Biochemist: The target is a DUF86 domain-containing protein from the Rhizobium/Agrobacterium group.

Target sequence: MSFDRGRLLDHIEQMEEAAENAIAFVSNSEKIDVIRDIKTQMAVSMALVILGESVAKVLRLNPHIGDDHPEIPWMKIKAMRNLVAHDYFELEFEVVWKTVREDLPQLLAQLRALRHIHAQGE

Starting minibinder: MATREERRDAFFSALAGQFAELLSLVDRGEATDEAIDEVIRKLEEAVADPSIAQPDEAFRRFMGRQIDRLRAAR

Structural biologist: Every structure and effect we discuss is computed, with no experimental confirmation.

Biochemist: Binder Leu15 rests on target Met42, which binder Ala46 only grazes. Tell me if Leu15Lys/Ala46Glu compromises binding.

Structural biologist: Yes, predicted binding is severely compromised, so the starting design remains our reference. No reliable complex emerges, perhaps because charged groups suit the greasy methionine poorly.

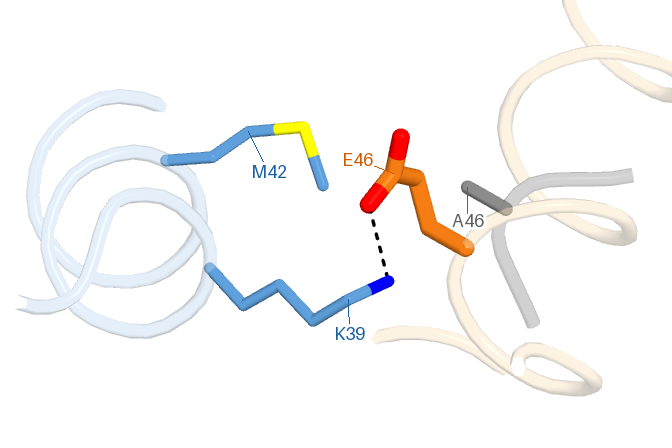
Ala46Glu near target Lys39 and Met42, with the old side chain gray, the new orange and target residues blue. Throughout, dashed lines are the polar contacts of just the one model drawn; the text counts only contacts that most of the models share.

Biochemist: Binder Leu23 touches target Ile50 and Glu53, and binder Leu43 touches target Met46. Does Leu23Lys/Leu43Trp push affinity up or down?

Structural biologist: Far down, in the prediction, with no dependable placement. Burying lysine's charge or accommodating tryptophan's bulk could be responsible.

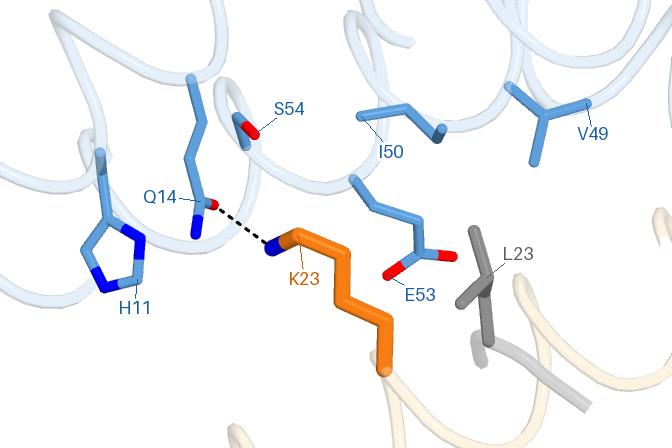
Leu23Lys near target Val49, Ile50 and Glu53.

Biochemist: Binder Pro55 brushes target Lys39, while binder Phe62 nestles among target Asn21, Phe25, Ala43, Met46, Ala47 and Ile50. Should I worry about Pro55Ser/Phe62Asp?

Structural biologist: Yes, binding is predicted to worsen greatly, and the docking becomes uncertain. Aspartate probably cannot replace a ring in that largely nonpolar pocket, though serine may contribute.

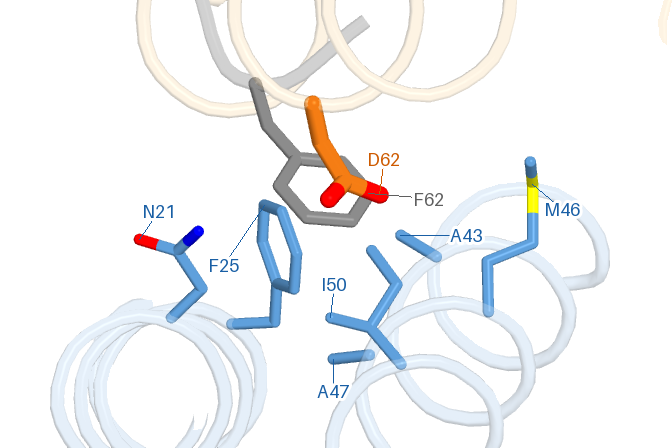
Phe62Asp among target Phe25, Met46 and Ile50.

Biochemist: Is Ala20Val/Asp27Tyr an improvement? Binder Ala20 touches target Val49 and Ala85, with a backbone hydrogen bond to Arg81. Binder Asp27 lies near target Glu53, touches Lys57 and forms a salt bridge with Arg60.

Structural biologist: No, it's a large predicted step backward, without a convincing complex. Either larger side chain might crowd the first helix against the target.

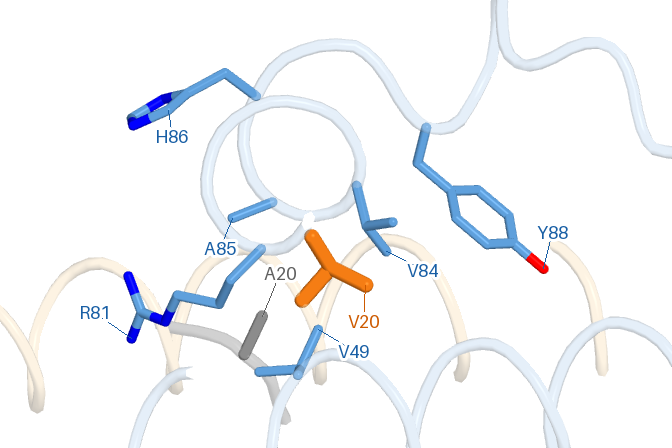
Ala20Val beside target Val49, Arg81 and Ala85.

Biochemist: Would I regret ordering Ala20Asp/Met63Phe? It changes that same alanine and a methionine lying against target Met42 and Met46.

Structural biologist: Probably; modelled binding gets much worse, and no clear arrangement emerges. Aspartate may be too large and polar for alanine's niche, but its effect isn't isolated.

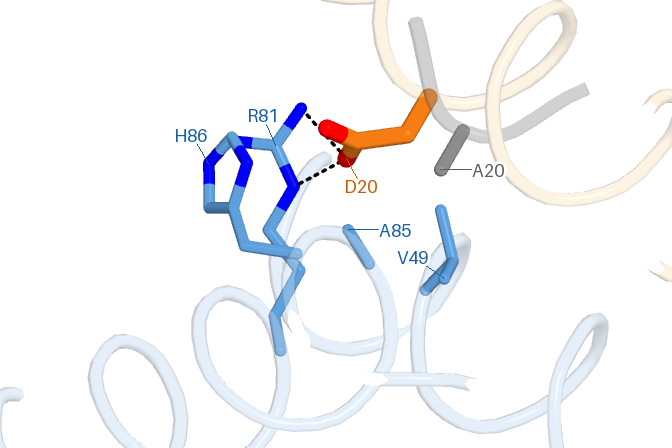
Ala20Asp beside target Val49, Arg81 and Ala85.

Biochemist: Binder Ala53 grazes target Asp37, and binder Phe59 covers target Lys39, Met42 and Ala43. Label Ala53Glu/Phe59Val: beneficial, detrimental or neutral.

Structural biologist: Strongly detrimental, as computed. The glutamate skims target Lys39, while valine meets target Phe25, Thr40 and Ala43. The binder gains contacts with target Lys39 elsewhere, but its Met63 leaves target Met46. Poorer coverage of both target methionines may explain the loss.

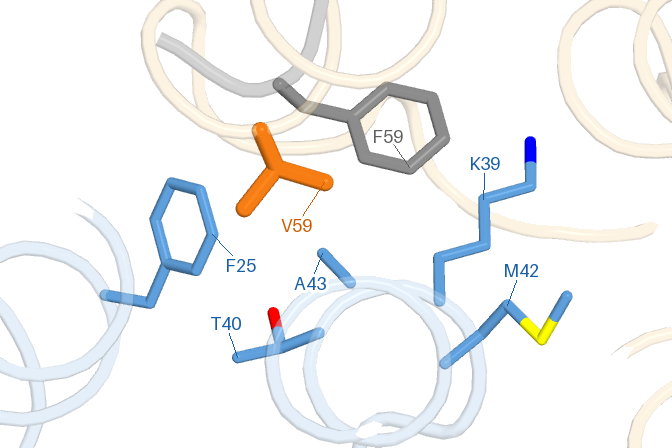
Phe59Val among target Phe25, Lys39, Met42 and Ala43.

Biochemist: Does Ala20Tyr/Asp56Leu compromise binding? The alanine adjoins target Val49 and Ala85; the aspartate has no consistent partner.

Structural biologist: Yes, predicted binding suffers badly, leaving no trustworthy placement. I suspect tyrosine overfills alanine's space, although leucine could disturb the binder's third helix.

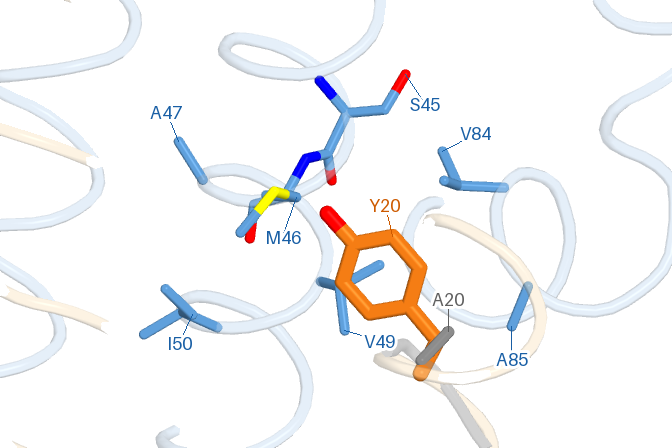
Ala20Tyr, overlaid on the reference pose, near target Met46, Val49 and Ala85.

Biochemist: Binder Phe12 contacts target Ile38 and Met42, sharing the latter with binder Phe59. Which way does Phe12Trp/Phe59Pro move affinity?

Structural biologist: Sharply down, by prediction, with the complex unresolved. Proline removes an aromatic contact and may distort the third helix, while tryptophan may fit poorly.

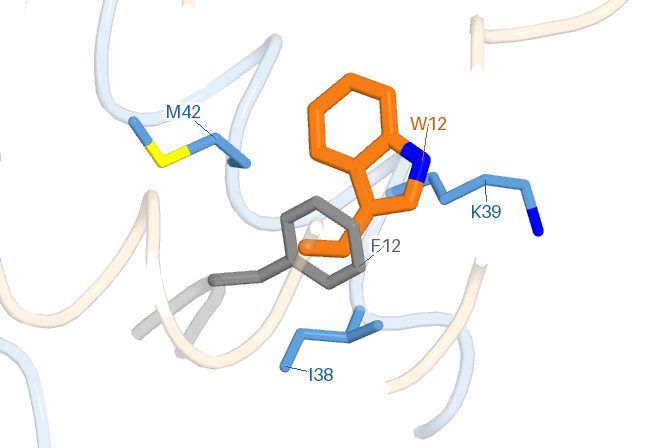
Phe12Trp beside target Ile38, Lys39 and Met42.

Biochemist: Binder Ser13 touches target Tyr88 and Phe89, and binder Asp27 faces target Glu53, Lys57 and Arg60. Should I worry about Ser13Ala/Asp27Asn?

Structural biologist: No, it's predicted to enhance binding, and this variant becomes the reference. Alanine retains target Phe89. Asparagine gives up the salt bridge but hydrogen-bonds to target Glu53 and Lys57. A neutral amide plausibly relieves repulsion from that glutamate, though neither replacement can take sole credit.

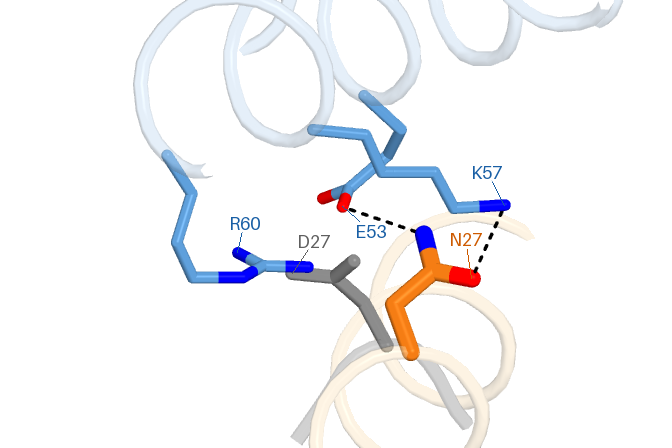
Asp27Asn near target Glu53, Lys57 and Arg60.

Biochemist: Does Ala13Arg/Ala53Asp improve on the new reference? Binder Ala13 meets target Phe89, and binder Ala53 skims target Asp37 and Thr40.

Structural biologist: No, predicted binding is on par. Arginine reaches target Ile38 instead, and aspartate grazes target Lys39. Both positions seem peripheral enough to tolerate charge.

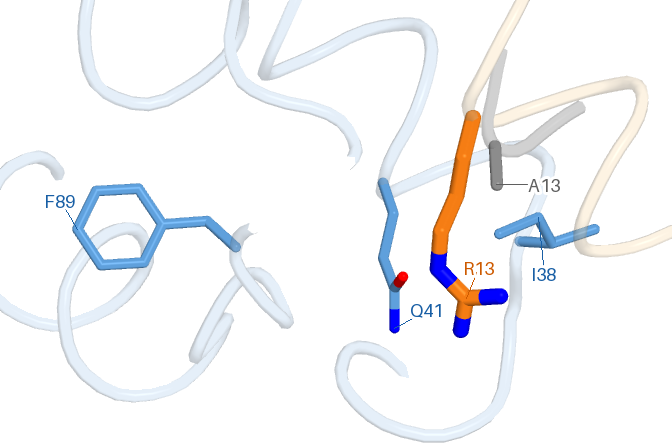
Ala13Arg near target Ile38, Gln41 and Phe89.

Biochemist: Binder Asp9 brushes target Ile38, and binder Met63 spans target Met42 and Met46. Is Asp9Ser/Met63Phe an order I'd regret?

Structural biologist: Probably; computed binding gets worse. Phenylalanine keeps both methionines and adds target Ala43, but among other shifts, binder Phe59 loses target Met42 and binder Phe12 loses target Lys39. The rigid ring may displace neighbors that flexible methionine accommodates, though serine's share is unknown.

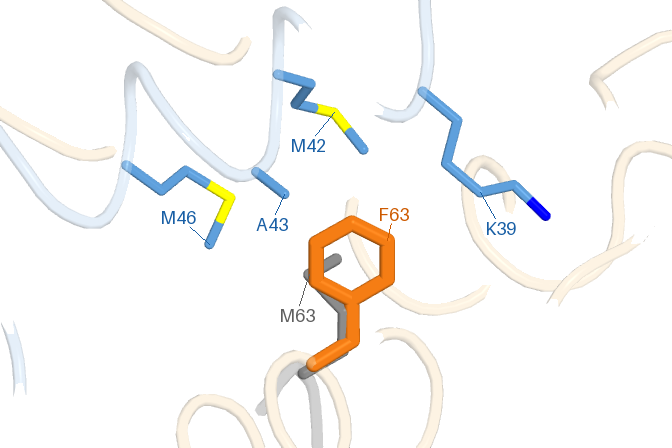
Met63Phe against target Met42, Ala43 and Met46.

Biochemist: Choose a label for Ala20Asp/Phe62Ala. The original alanine sits against target Val49 and Ala85, the ring between target Phe25, Met46 and Ile50.

Structural biologist: Highly detrimental in the prediction, with no credible docking. This variant probably crowds one nonpolar site while emptying another.

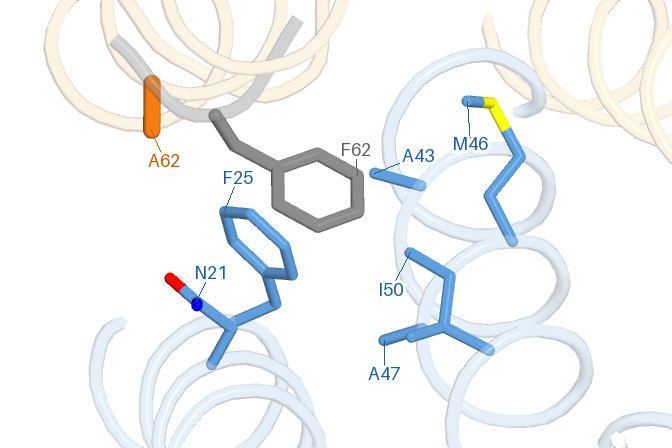
Phe62Ala, overlaid on the reference pose, among target Phe25, Met46 and Ile50.

Biochemist: Binder Ala13 touches target Phe89, and binder Ala58 just reaches target Phe25. Tell me if Ala13Phe/Ala58Arg compromises binding.

Structural biologist: No, predicted binding is about the same, so the reference stands. Phenylalanine meets target Tyr88 and Leu91; arginine hydrogen-bonds to target Asn21 and lies along Ala24 and Phe25. The contacts don't explain why these additions bring no gain.

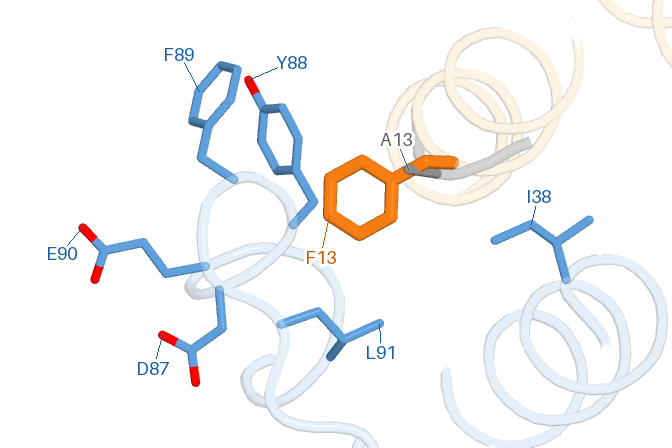
Ala13Phe near target Tyr88, Phe89 and Leu91.

Biochemist: Does Ala58Trp/Met63Trp raise or lower affinity? That alanine skims target Phe25, and the methionine covers target Met42 and Met46.

Structural biologist: Expected affinity falls steeply, and the binder shifts. Its Trp58 only grazes target Phe25 and Asn28, while its Trp63 touches target Met42 and Ala43 but misses Met46. Binder Phe59 also loses target Met42, suggesting the added bulk unseats the third helix.

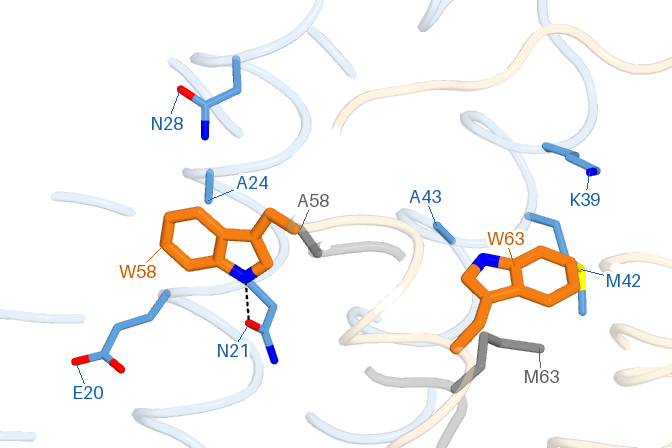
Ala58Trp/Met63Trp near target Asn28, Met42 and Ala43.

Biochemist: Should Ala20Met/Phe59Gln worry me? The alanine adjoins target Val49 and Ala85; the ring covers target Lys39, Met42 and Ala43.

Structural biologist: Yes, modelled binding is far weaker, with no reliable arrangement. Methionine may be too long despite being nonpolar, and glutamine is probably a poor substitute for a hydrophobic ring.

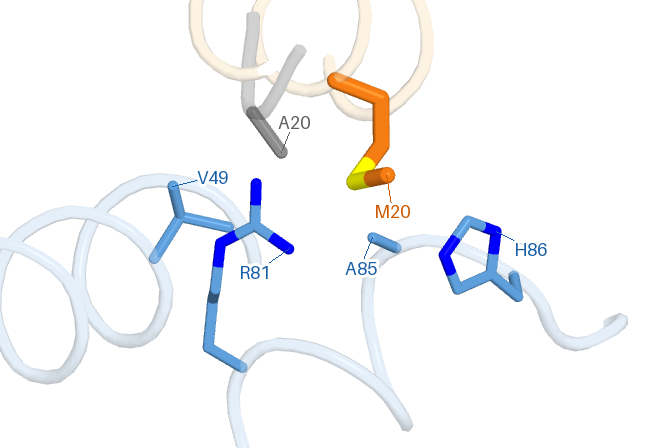
Ala20Met, overlaid on the reference pose, beside target Val49, Arg81 and Ala85.

Biochemist: Binder Ser24 lightly touches target Glu53 and Arg81, and binder Pro55, in the loop, grazes target Asn28. Is Ser24Glu/Pro55Asn an improvement?

Structural biologist: Yes, a predicted improvement, and it becomes the reference. Glutamate forms a salt bridge with target Arg81 despite nearby Glu53. Asparagine hydrogen-bonds to target Ala24's backbone and touches Phe25. Binder Gln54 gains target Asp37, while binder Leu23 loses target Ile50 and Glu53. The charge pair, a better-seated loop, or both could account for the gain.

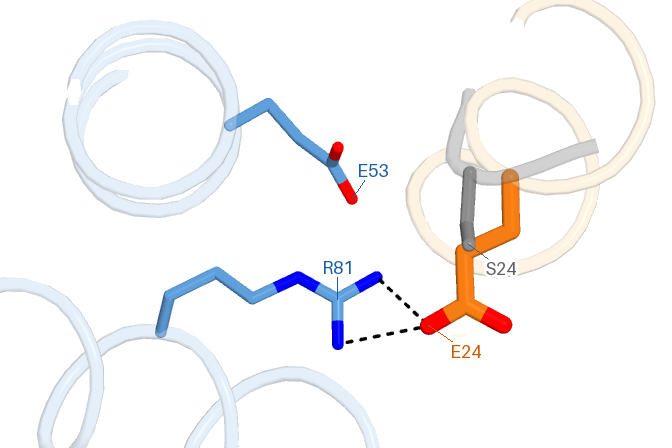
Ser24Glu near target Glu53 and Arg81.

Biochemist: Would I regret Ala46Ile/Gln66Ile? Binder Ala46 brushes target Lys39 and Met42, and binder Gln66 rests on target Met46 and Ile50.

Structural biologist: Probably; predicted binding gets much worse. Binder Ile46 settles against target Met42, and binder Ile66 keeps glutamine's partners, so local contacts don't explain it. Elsewhere, binder Leu43 loses target Met46, hinting that the branched side chains disturb helix packing.

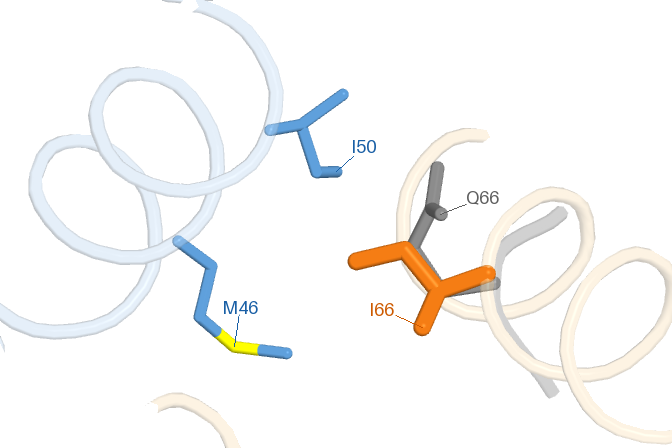
Gln66Ile against target Met46 and Ile50.

Biochemist: Binder Phe19 lies on target Met46, Val49 and Ile50, and binder Asn27 hydrogen-bonds to target Glu53 and Lys57. Is Phe19Lys/Asn27His beneficial, detrimental or neutral?

Structural biologist: Very detrimental, as modelled, without a dependable complex. Lysine would bring charge onto a hydrophobic patch, and histidine may not reproduce the amide's bonds.

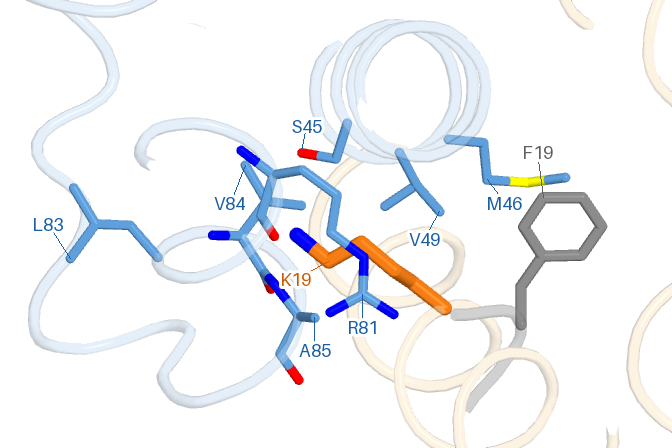
Phe19Lys, overlaid on the reference pose, near target Met46 and Val49.

Biochemist: Which design comes out best?

Structural biologist: The one carrying Ser13Ala/Ser24Glu/Asp27Asn/Pro55Asn, predicted to bind far better than the start, with a confidently modelled interface: MATREERRDAFFAALAGQFAELLELVNRGEATDEAIDEVIRKLEEAVADPSIAQNDEAFRRFMGRQIDRLRAAR

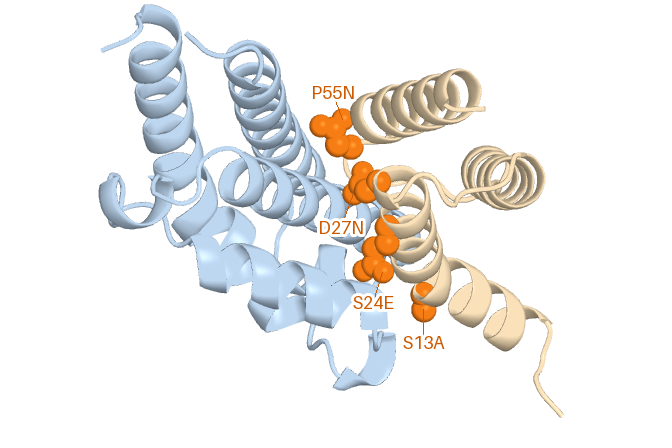
The final complex, with the target pale blue, the binder pale orange and the replaced side chains as orange spheres.

Biochemist: So what does this target want from a binder?

Structural biologist: The predictions favor a hydrophobic center: binder Phe12, Phe19, Phe59 and Phe62, with Leu15, Leu43 and flexible Met63, covering the target surface around Met42, Met46 and Ile50. They also favor keeping alanine at binder position 20.

Around that center, they favor matched polar groups: binder Glu24 facing target Arg81, neutral Asn27 between target Glu53 and Lys57, and Asn55 reaching the target's backbone. Binder Arg65 and Arg69 pair with target Glu17, while binder position 13 tolerates variety.

Because the replacements come in pairs, individual preferences remain inferences. Still, the predictions argue against putting charge in the center, removing the rings at binder positions 19, 59 and 62, or adding bulk at 20 and 63.